A single tryptophan, followed by two prolines, marks a long loop in the target, endoribonuclease YbeY from Chloroflexota. Its partner here is a 65-residue minibinder. All structures and binding effects below are computed, not measured.

Target: MSIKVLNHKHEITMTRQQESIIRKAAEYTLYKENSSSKNVHVVITDDEEMQTLNFKFKGENTVTDVLSFNNNTDNEQNWPPNDLEFENILGEVVICLPQVVRQSLNKNVNLSRELALLTIHGILHLLGYDHETQNEEYIMFGKTSNILNKIYPNE

Starting binder: MKAFLKIRRTDEGEIYIKVRGRKFRAEKNEDGKYDVYEGDRIVAEIESSEEEPIGIALQFFRILD

Modelled complex:
């Protein structure tokens, strides 16, 4: 598996520790879900970009904390042309760091733990876990909590 | 609601983007910008210092209706 953490916004400062937690959370989630062969990009972004994405894809003109962009949404043959050897990327998880900072302060929780939680949640979305219903959302939160407790077992 | 996004770069450096059922292909032009095609038509030209396909796609999404 290859987890690439991308921060393409100059004004966003992400520590090495924060990047390490995101990478660990992503790797462990893929391992637990029998998807160790998959590659994932985690993109760290700002409020403006997240608001744009959230509007374009969800119809909501607000900032949100995480969006997941699944790459395997259909089996269209001849597109892209030459269907050999595209990277085996499951998808992208986009995290708005300023929003996560604000919500972690508001919830009085550790920022790195919140980043790990959102990374796990985003990857479960890429793996096809859905939350269209309350029951589906409950199941996803249960899986997220179990994985998070493995990463932070004594907290 | 489900959002569908598929982004791939070829060995030749072309970026294929599928969003909300629409298919786009971005390729670098002589000026170092990206020409975005829908079918045979250029629908955008993106100036970006981004190297990753998701970064190019995000710039394109700013102007996509």
């Amino acid at each position: 598996m290859s987890i690439k953490v991308l921060n393409h916004k100059h004004e966003i400062t992400m520590t090495r520790q924060q990047e390490s937690i995101i990478r660990k959370a992503a790797e462990y989630t893929l391992y637990k879900e029998n998807s160790s062969s998959k590659n994932v990009h985690v993109v760290i972004t700002d409020d403006e970009e997240m608001q744009t994405l959230n509007f374009k894809f969800k119809g909501e003109n607000t900032v949100t904390d995480v969006l997941s962009f699944n790459n395997n949404t259909d089996n269209e043959q001849n597109w892209p042309p030459n269907d050999l050897e595209f990277e085996n990327i499951l998808g992208e998880v986009v995290i708005c760091l300023p929003q996560v900072v604000r919500q972690s302060l508001n919830k009085n929780v550790n920022l790195s733990r919140e980043l790990a939680l959102l990374t796990i949640h985003g990857i479960l979305h890429l793996l096809g876990y859905d939350h269209e219903t309350q029951n589906e959302e409950y199941i996803m939160f249960g899986k997220t909590s179990n994985i998070l407790n493995k990463i932070y077992p004594n907290e | 609601m489900k959002a569908f996004l598929k982004i791939r770069r070829t060995d030749e450096g072309e970026i294929y983007i599928k969003v909300r059922g629409r298919k786009f292909r971005a390729e670098k032009n002589e000026d170092g910008k990206y020409d975005v095609y829908e079918g045979d038509r250029i629908v955008a030209e993106i100036e970006s210092s981004e190297e990753e396909p998701i970064g190019i796609a995000l710039q394109f999404f700013r102007i996509l209706d």

Each mutant carries replacements in the binder and is compared with the parent, the best design so far. The first parent has no reliably modelled pose.

## Mutant 1

I'm tempted to drop Lys18Ser with Lys23Glu. Would I miss a better binder?

Prediction: No, binding declines. Two strands each lose a positive charge, but neither design docks convincingly, so contacts cannot explain the decline.

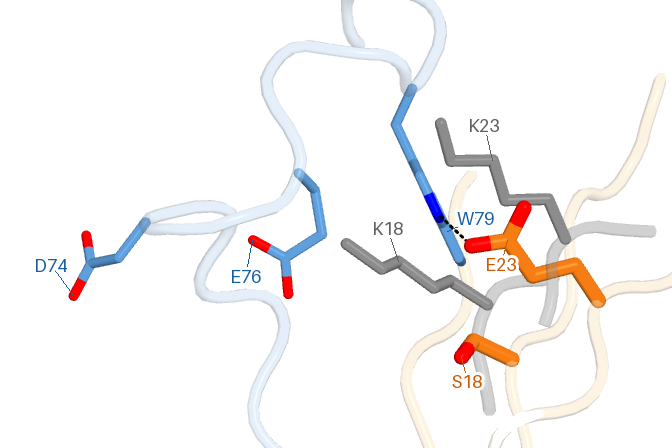
Lys23Glu and Lys18Ser with target Asp74, Glu76 and Trp79; old side chains are gray, new ones orange and target residues blue. Throughout, dashed lines are the polar contacts of just the one model drawn; a bond that most other predictions lack is treated as absent in the text.

## Mutant 2

How would you characterise Ala3Gly, Lys18Arg and Glu52Lys together?

Prediction: Impaired binding. One loop gains flexibility, another has a charge reversed, and strand 2 keeps its charge. With the pose still uncertain, the cause is unclear.

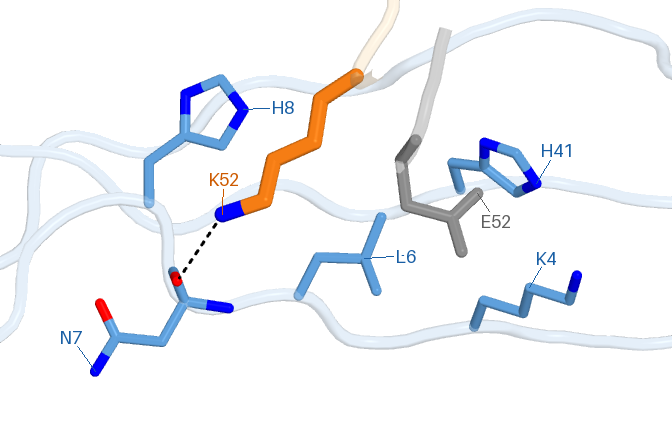
Glu52Lys with target Leu6, His8 and His41.

## Mutant 3

Is combining Ala3Ser, Arg8Lys and Leu64Ala harmful or helpful?

Prediction: Neither, apparently. A loop hydroxyl, a different positive group on strand 1 and a smaller helix side chain leave the binder without a settled position.

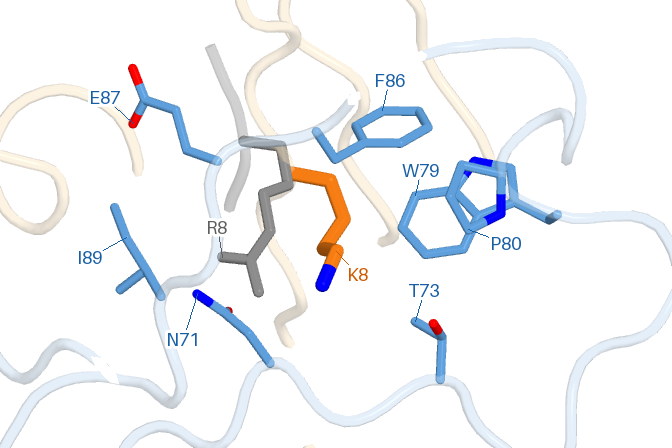
Arg8Lys with target Asn71, Pro80 and Phe86.

## Mutant 4

Could you check whether Phe4Arg, Leu5Asp and Tyr16Phe make a stronger partner?

Prediction: No, a roughly equivalent one. Contacts do emerge: binder Asp5 meets target Phe57, and binder Phe16 lies against target Trp79, Pro80, Pro81 and Leu84. Binder Arg4 finds no lasting partner, and the starting design remains the parent.

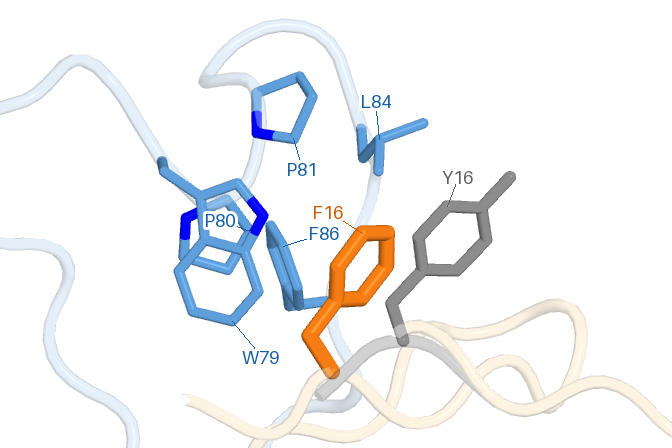
Tyr16Phe with target Trp79, Pro80, Pro81 and Leu84.

## Mutant 5

Would dropping Arg20Leu mean missing a better binder?

Prediction: Yes, it binds better. Where the parent had no dependable pose, the binder's new loop leucine rests on target Phe57. A nonpolar side chain plausibly suits that ring and helps the binder settle. This mutant becomes the parent.

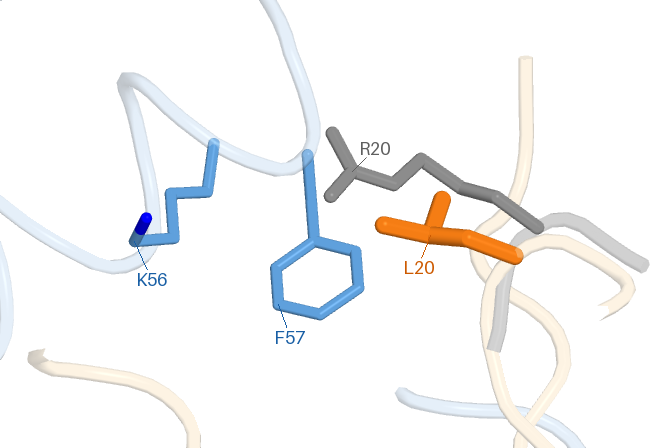
Arg20Leu with target Lys56 and Phe57.

## Mutant 6

What is the binding outcome of Lys23Arg?

Prediction: Impaired binding. On strand 3, binder Lys23 forms a salt bridge with target Glu76 and leans on target Trp79. Arginine keeps the charge, yet the pose becomes uncertain, suggesting that side-chain shape matters too.

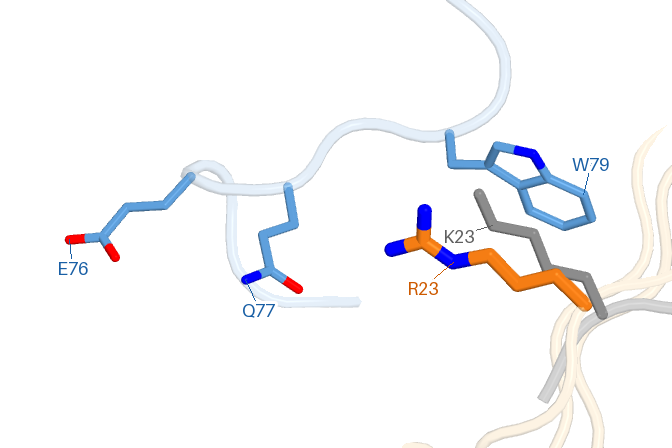
Lys23Arg with target Glu76 and Trp79.

## Mutant 7

Does Glu52Pro with Leu58Met harm or help?

Prediction: It harms, apparently. In the parent, binder Glu52 touches target Leu6, and binder Leu58 fits against target His8, Glu49 and Leu53. The mutant has no reliable pose. Proline may constrain the loop before the helix, or flexible methionine may fit less snugly.

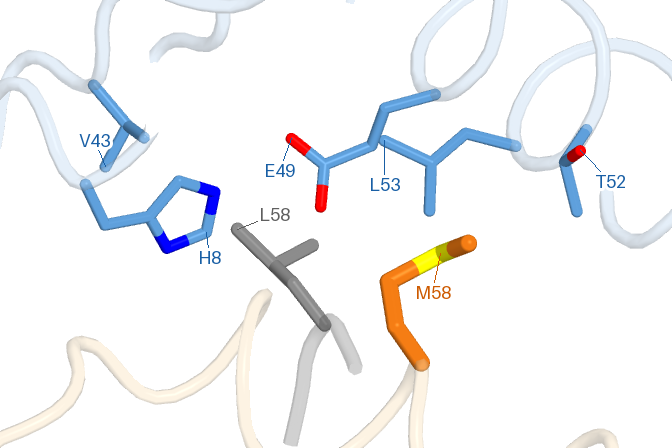
Leu58Met with target His8, Glu49 and Leu53.

## Mutant 8

Does Glu52Ser with Gly55Leu give the target a stronger partner?

Prediction: Yes, a stronger one. Binder Ser52 gives up glutamate's contact with target Leu6 and hydrogen-bonds to target Glu92. In the binder's helix, Gly55 only grazed target His8, whereas Leu55 covers both His8 and Val43.

Removing an acid near an acid and filling a gap could both help. The pose also shifts, pairing binder Lys6 with target Glu76. Both replacements carry forward.

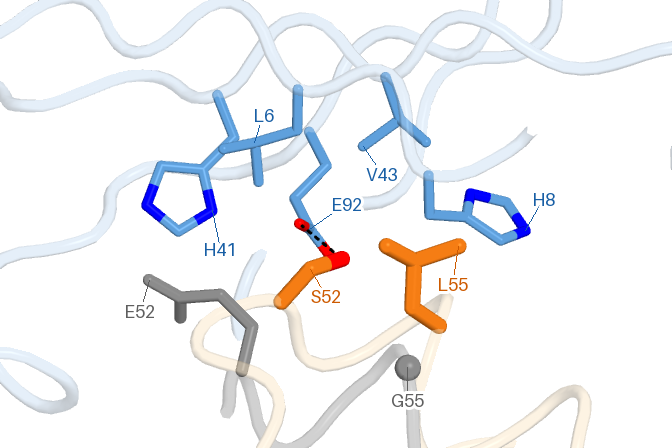
Glu52Ser and Gly55Leu with target His8, Val43 and Glu92, the old binder overlaid on the new pose.

## Mutant 9

Suppose I drop the combination of Met1Gln, Ile7Leu and Arg9Met. Do I miss a better binder?

Prediction: Yes, it binds far better. Binder residue 1 loses target Phe57 and now just brushes Lys58, while binder residue 7 trades target Phe86 for light contact with Phe69 through Asn71. Binder Arg9 had salt bridges to target Asp83 and Glu85; Met9 instead rests on target Ile89 and makes a backbone hydrogen bond to Asn71.

As the binder moves, its Phe4 and Leu5 pair backbone to backbone with target Phe57 and Lys56. This new seating may outweigh the lost salt bridges, though no single replacement can be credited. All three carry forward.

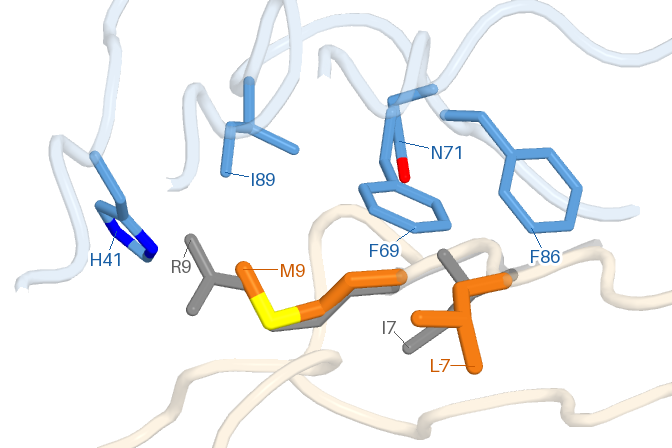
Arg9Met and Ile7Leu with target Phe69, Asn71 and Ile89, the old binder overlaid on the new pose.

## Mutant 10

How would you describe the outcome of Phe4Leu, Glu50Asp and Phe61Pro?

Prediction: Severely impaired binding. The pose shifts, and binder residue 4 leaves target Phe57, Lys58 and Gly59 for Asn72. Binder residues 50 and 61 lose target Leu6 and Lys56, respectively, and the backbone pairing with Lys56 and Phe57 disappears. Proline may distort the binder's helix, but it is not tested alone.

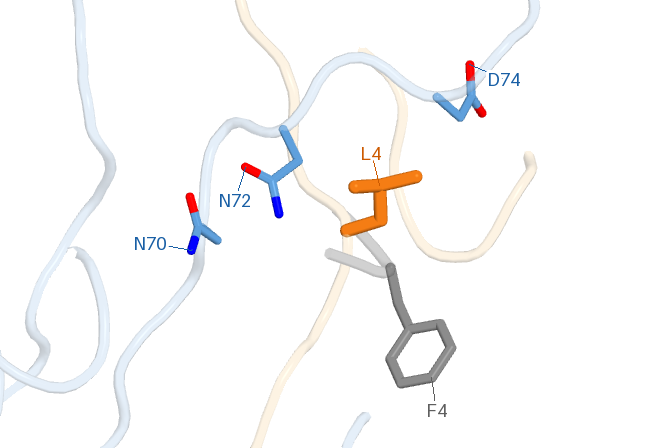
Phe4Leu with target Asn70 and Asn72, the old binder overlaid on the new pose.

## Mutant 11

Is Arg8Phe harmful or helpful?

Prediction: Very harmful, apparently. Binder Arg8 reaches from strand 1 to hydrogen-bond with the target backbone at Asn70 and Asn72, and lies against Thr73, Pro80 and Phe86. Phenylalanine touches only target Trp79 and Pro80. Its ring cannot donate those bonds, which may be why the binder shifts and loses its pairing with target Lys56 and Phe57.

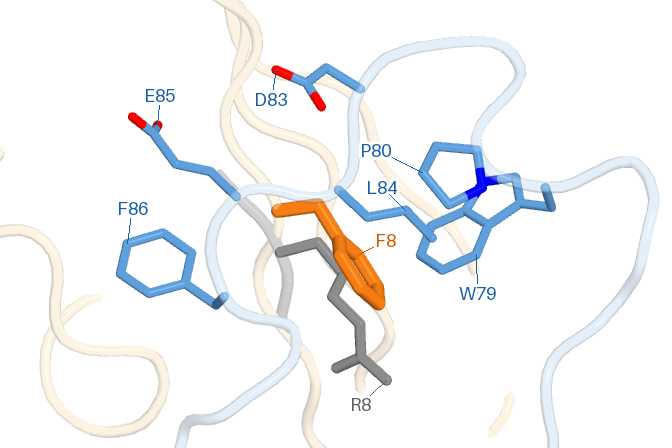
Arg8Phe with target Trp79, Pro80 and Phe86, the old binder overlaid on the new pose.

## Mutant 12

Could you check whether Ala3Met, Phe4Ile and Tyr16Ile yield a stronger partner?

Prediction: No, a much weaker one. Binder residue 3 moves from target Phe57 to Phe55, and binder residue 4 loses its backbone bond to Phe57. On strand 2, binder Tyr16 spans target Trp79, Pro80, Pro81 and Leu84, but isoleucine reaches only Trp79. A flat ring probably covers this patch better, although the other replacements may share the blame.

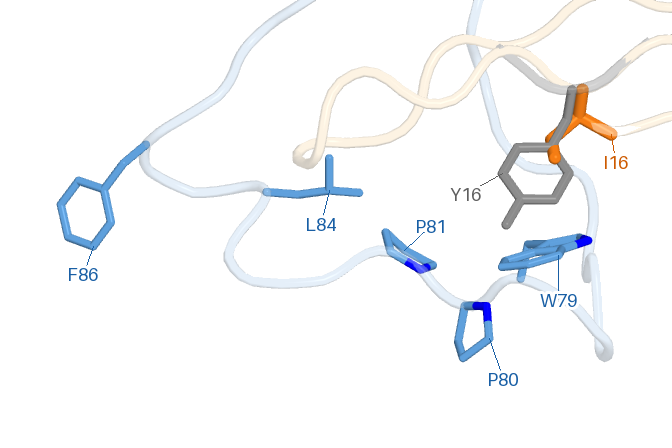
Tyr16Ile with target Trp79, Pro80, Pro81 and Leu84.

## Mutant 13

If I drop Asp11Lys with Lys18Ser, am I passing up a better binder?

Prediction: No, binding declines steeply. Binder Asp11, in a loop, hydrogen-bonds to the target backbone at Glu87 and Asn88 despite the like charge of nearby Glu85. Lysine keeps the backbone pairing with Glu85 but loses those bonds. Binder Ser18 stays on target Trp79 and adds a hydrogen bond to Glu76, yet the pose shifts and the pairing with target Lys56 and Phe57 breaks.

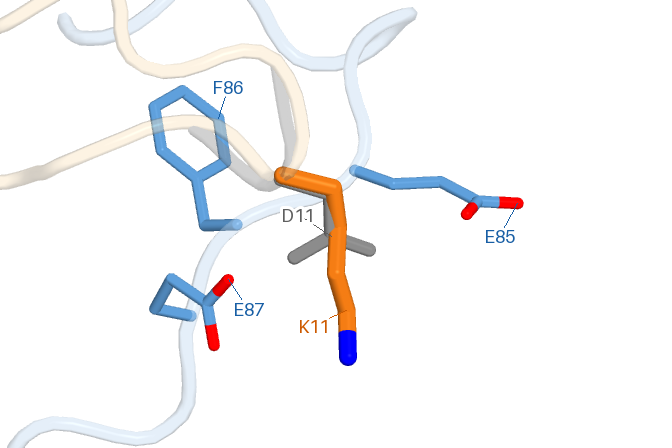
Asp11Lys with target Glu85, Phe86 and Glu87, the old binder overlaid on the new pose.

## Mutant 14

How does binding fare with Asp11Lys and Ile54Val?

Prediction: Essentially unchanged. Binder Lys11 again forfeits aspartate's bonds to target Glu87 and Asn88, but forms a salt bridge with Glu85. In the helix, the smaller binder Val54 loses target Val43 while retaining Leu53, Phe69, Glu92 and Val94. Binder Met9 gains a backbone pairing with target Glu87. Gains and losses may balance, and the parent stays.

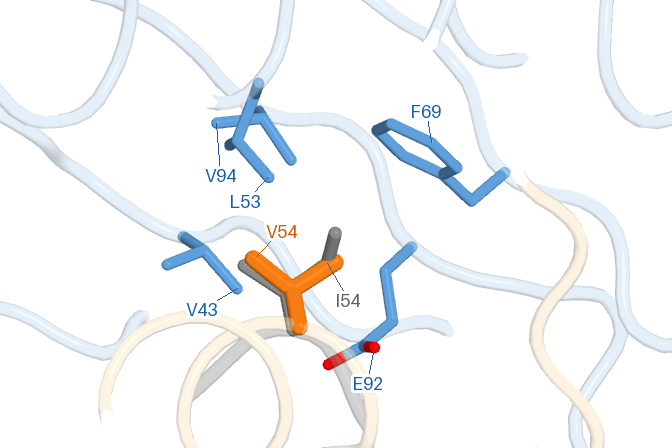
Ile54Val with target Val43, Leu53, Phe69 and Val94.

## Mutant 15

Are Leu5Asn, Leu58Arg and Phe61Glu together harmful or helpful?

Prediction: Very harmful, apparently. In the parent, binder Leu5 nestles against target Lys56 and Phe69, binder Leu58 against target Glu49 and Leu53, and binder Phe61 against target Lys56. With all three made polar, no credible pose remains. The new charges could complement Glu49 and Lys56, but these spots seem to prefer nonpolar cover.

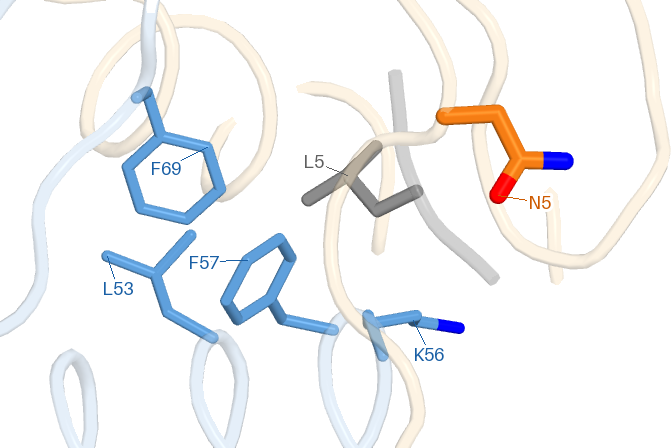
Leu5Asn with target Lys56, Phe57 and Phe69, the mutant overlaid on the parent's pose.

## Mutant 16

Does Asp11Lys alone give the target a stronger partner?

Prediction: No, a far weaker one. Binder Lys11 gains a salt bridge with target Glu87, but aspartate's bonds to the target backbone vanish, as does the distant pairing with target Lys56 and Phe57.

That pairing breaks in both weakened Lys11 mutants and survives alongside Ile54Val, so its loss may matter more than local charge. The contacts do not reveal how valine compensates.

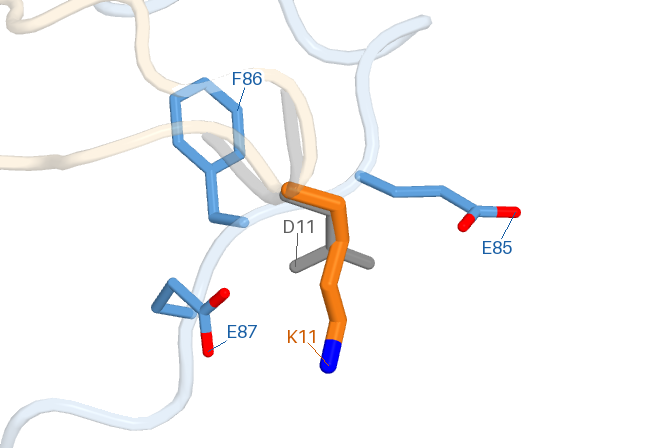
Asp11Lys with target Glu85, Phe86 and Glu87, the old binder overlaid on the new pose.

## What the target favors

The best design is mutant 9, carrying Met1Gln, Ile7Leu, Arg9Met, Arg20Leu, Glu52Ser and Gly55Leu. It has a confidently modelled interface and is predicted to bind far better than the starting design.

Final binder: QKAFLKLRMTDEGEIYIKVLGRKFRAEKNEDGKYDVYEGDRIVAEIESSEESPILIALQFFRILD

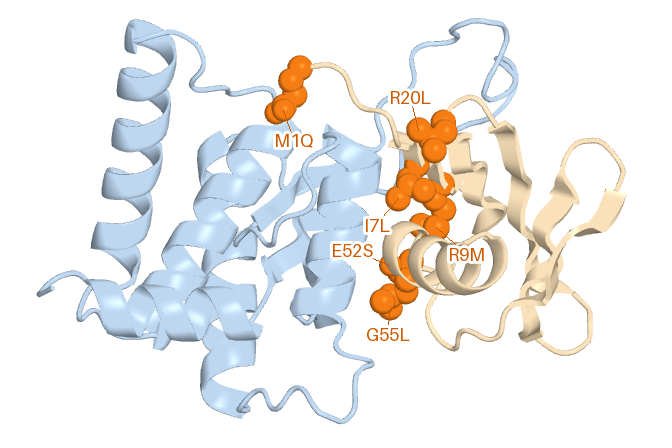
The final complex, with the target pale blue, the binder pale orange and side chains that differ from the start as orange spheres.

The predictions favor a binder whose Phe4 and Leu5 pair with the backbone of target Phe57 and Lys56, an arrangement disrupted in every much weaker mutant. Along the target's long loop, they favor binder Arg8 and Asp11 for hydrogen bonds to the backbone, an aromatic residue at binder position 16 over target Trp79 and its prolines, and lysines at binder positions 6 and 23 beside Trp79.

On the binder's helix, they favor nonpolar side chains at 54, 55, 58 and 61, covering target Val43, Leu53, Phe69, Val94 and the stem of Lys56, with a small polar residue at 52 facing target Glu92. Much of this support comes from combined replacements.

The predictions disfavor making that nonpolar face polar, putting phenylalanine in place of binder Arg8 or arginine in place of binder Lys23, and reversing the charge of binder Asp11 simply because its target neighbors are acidic.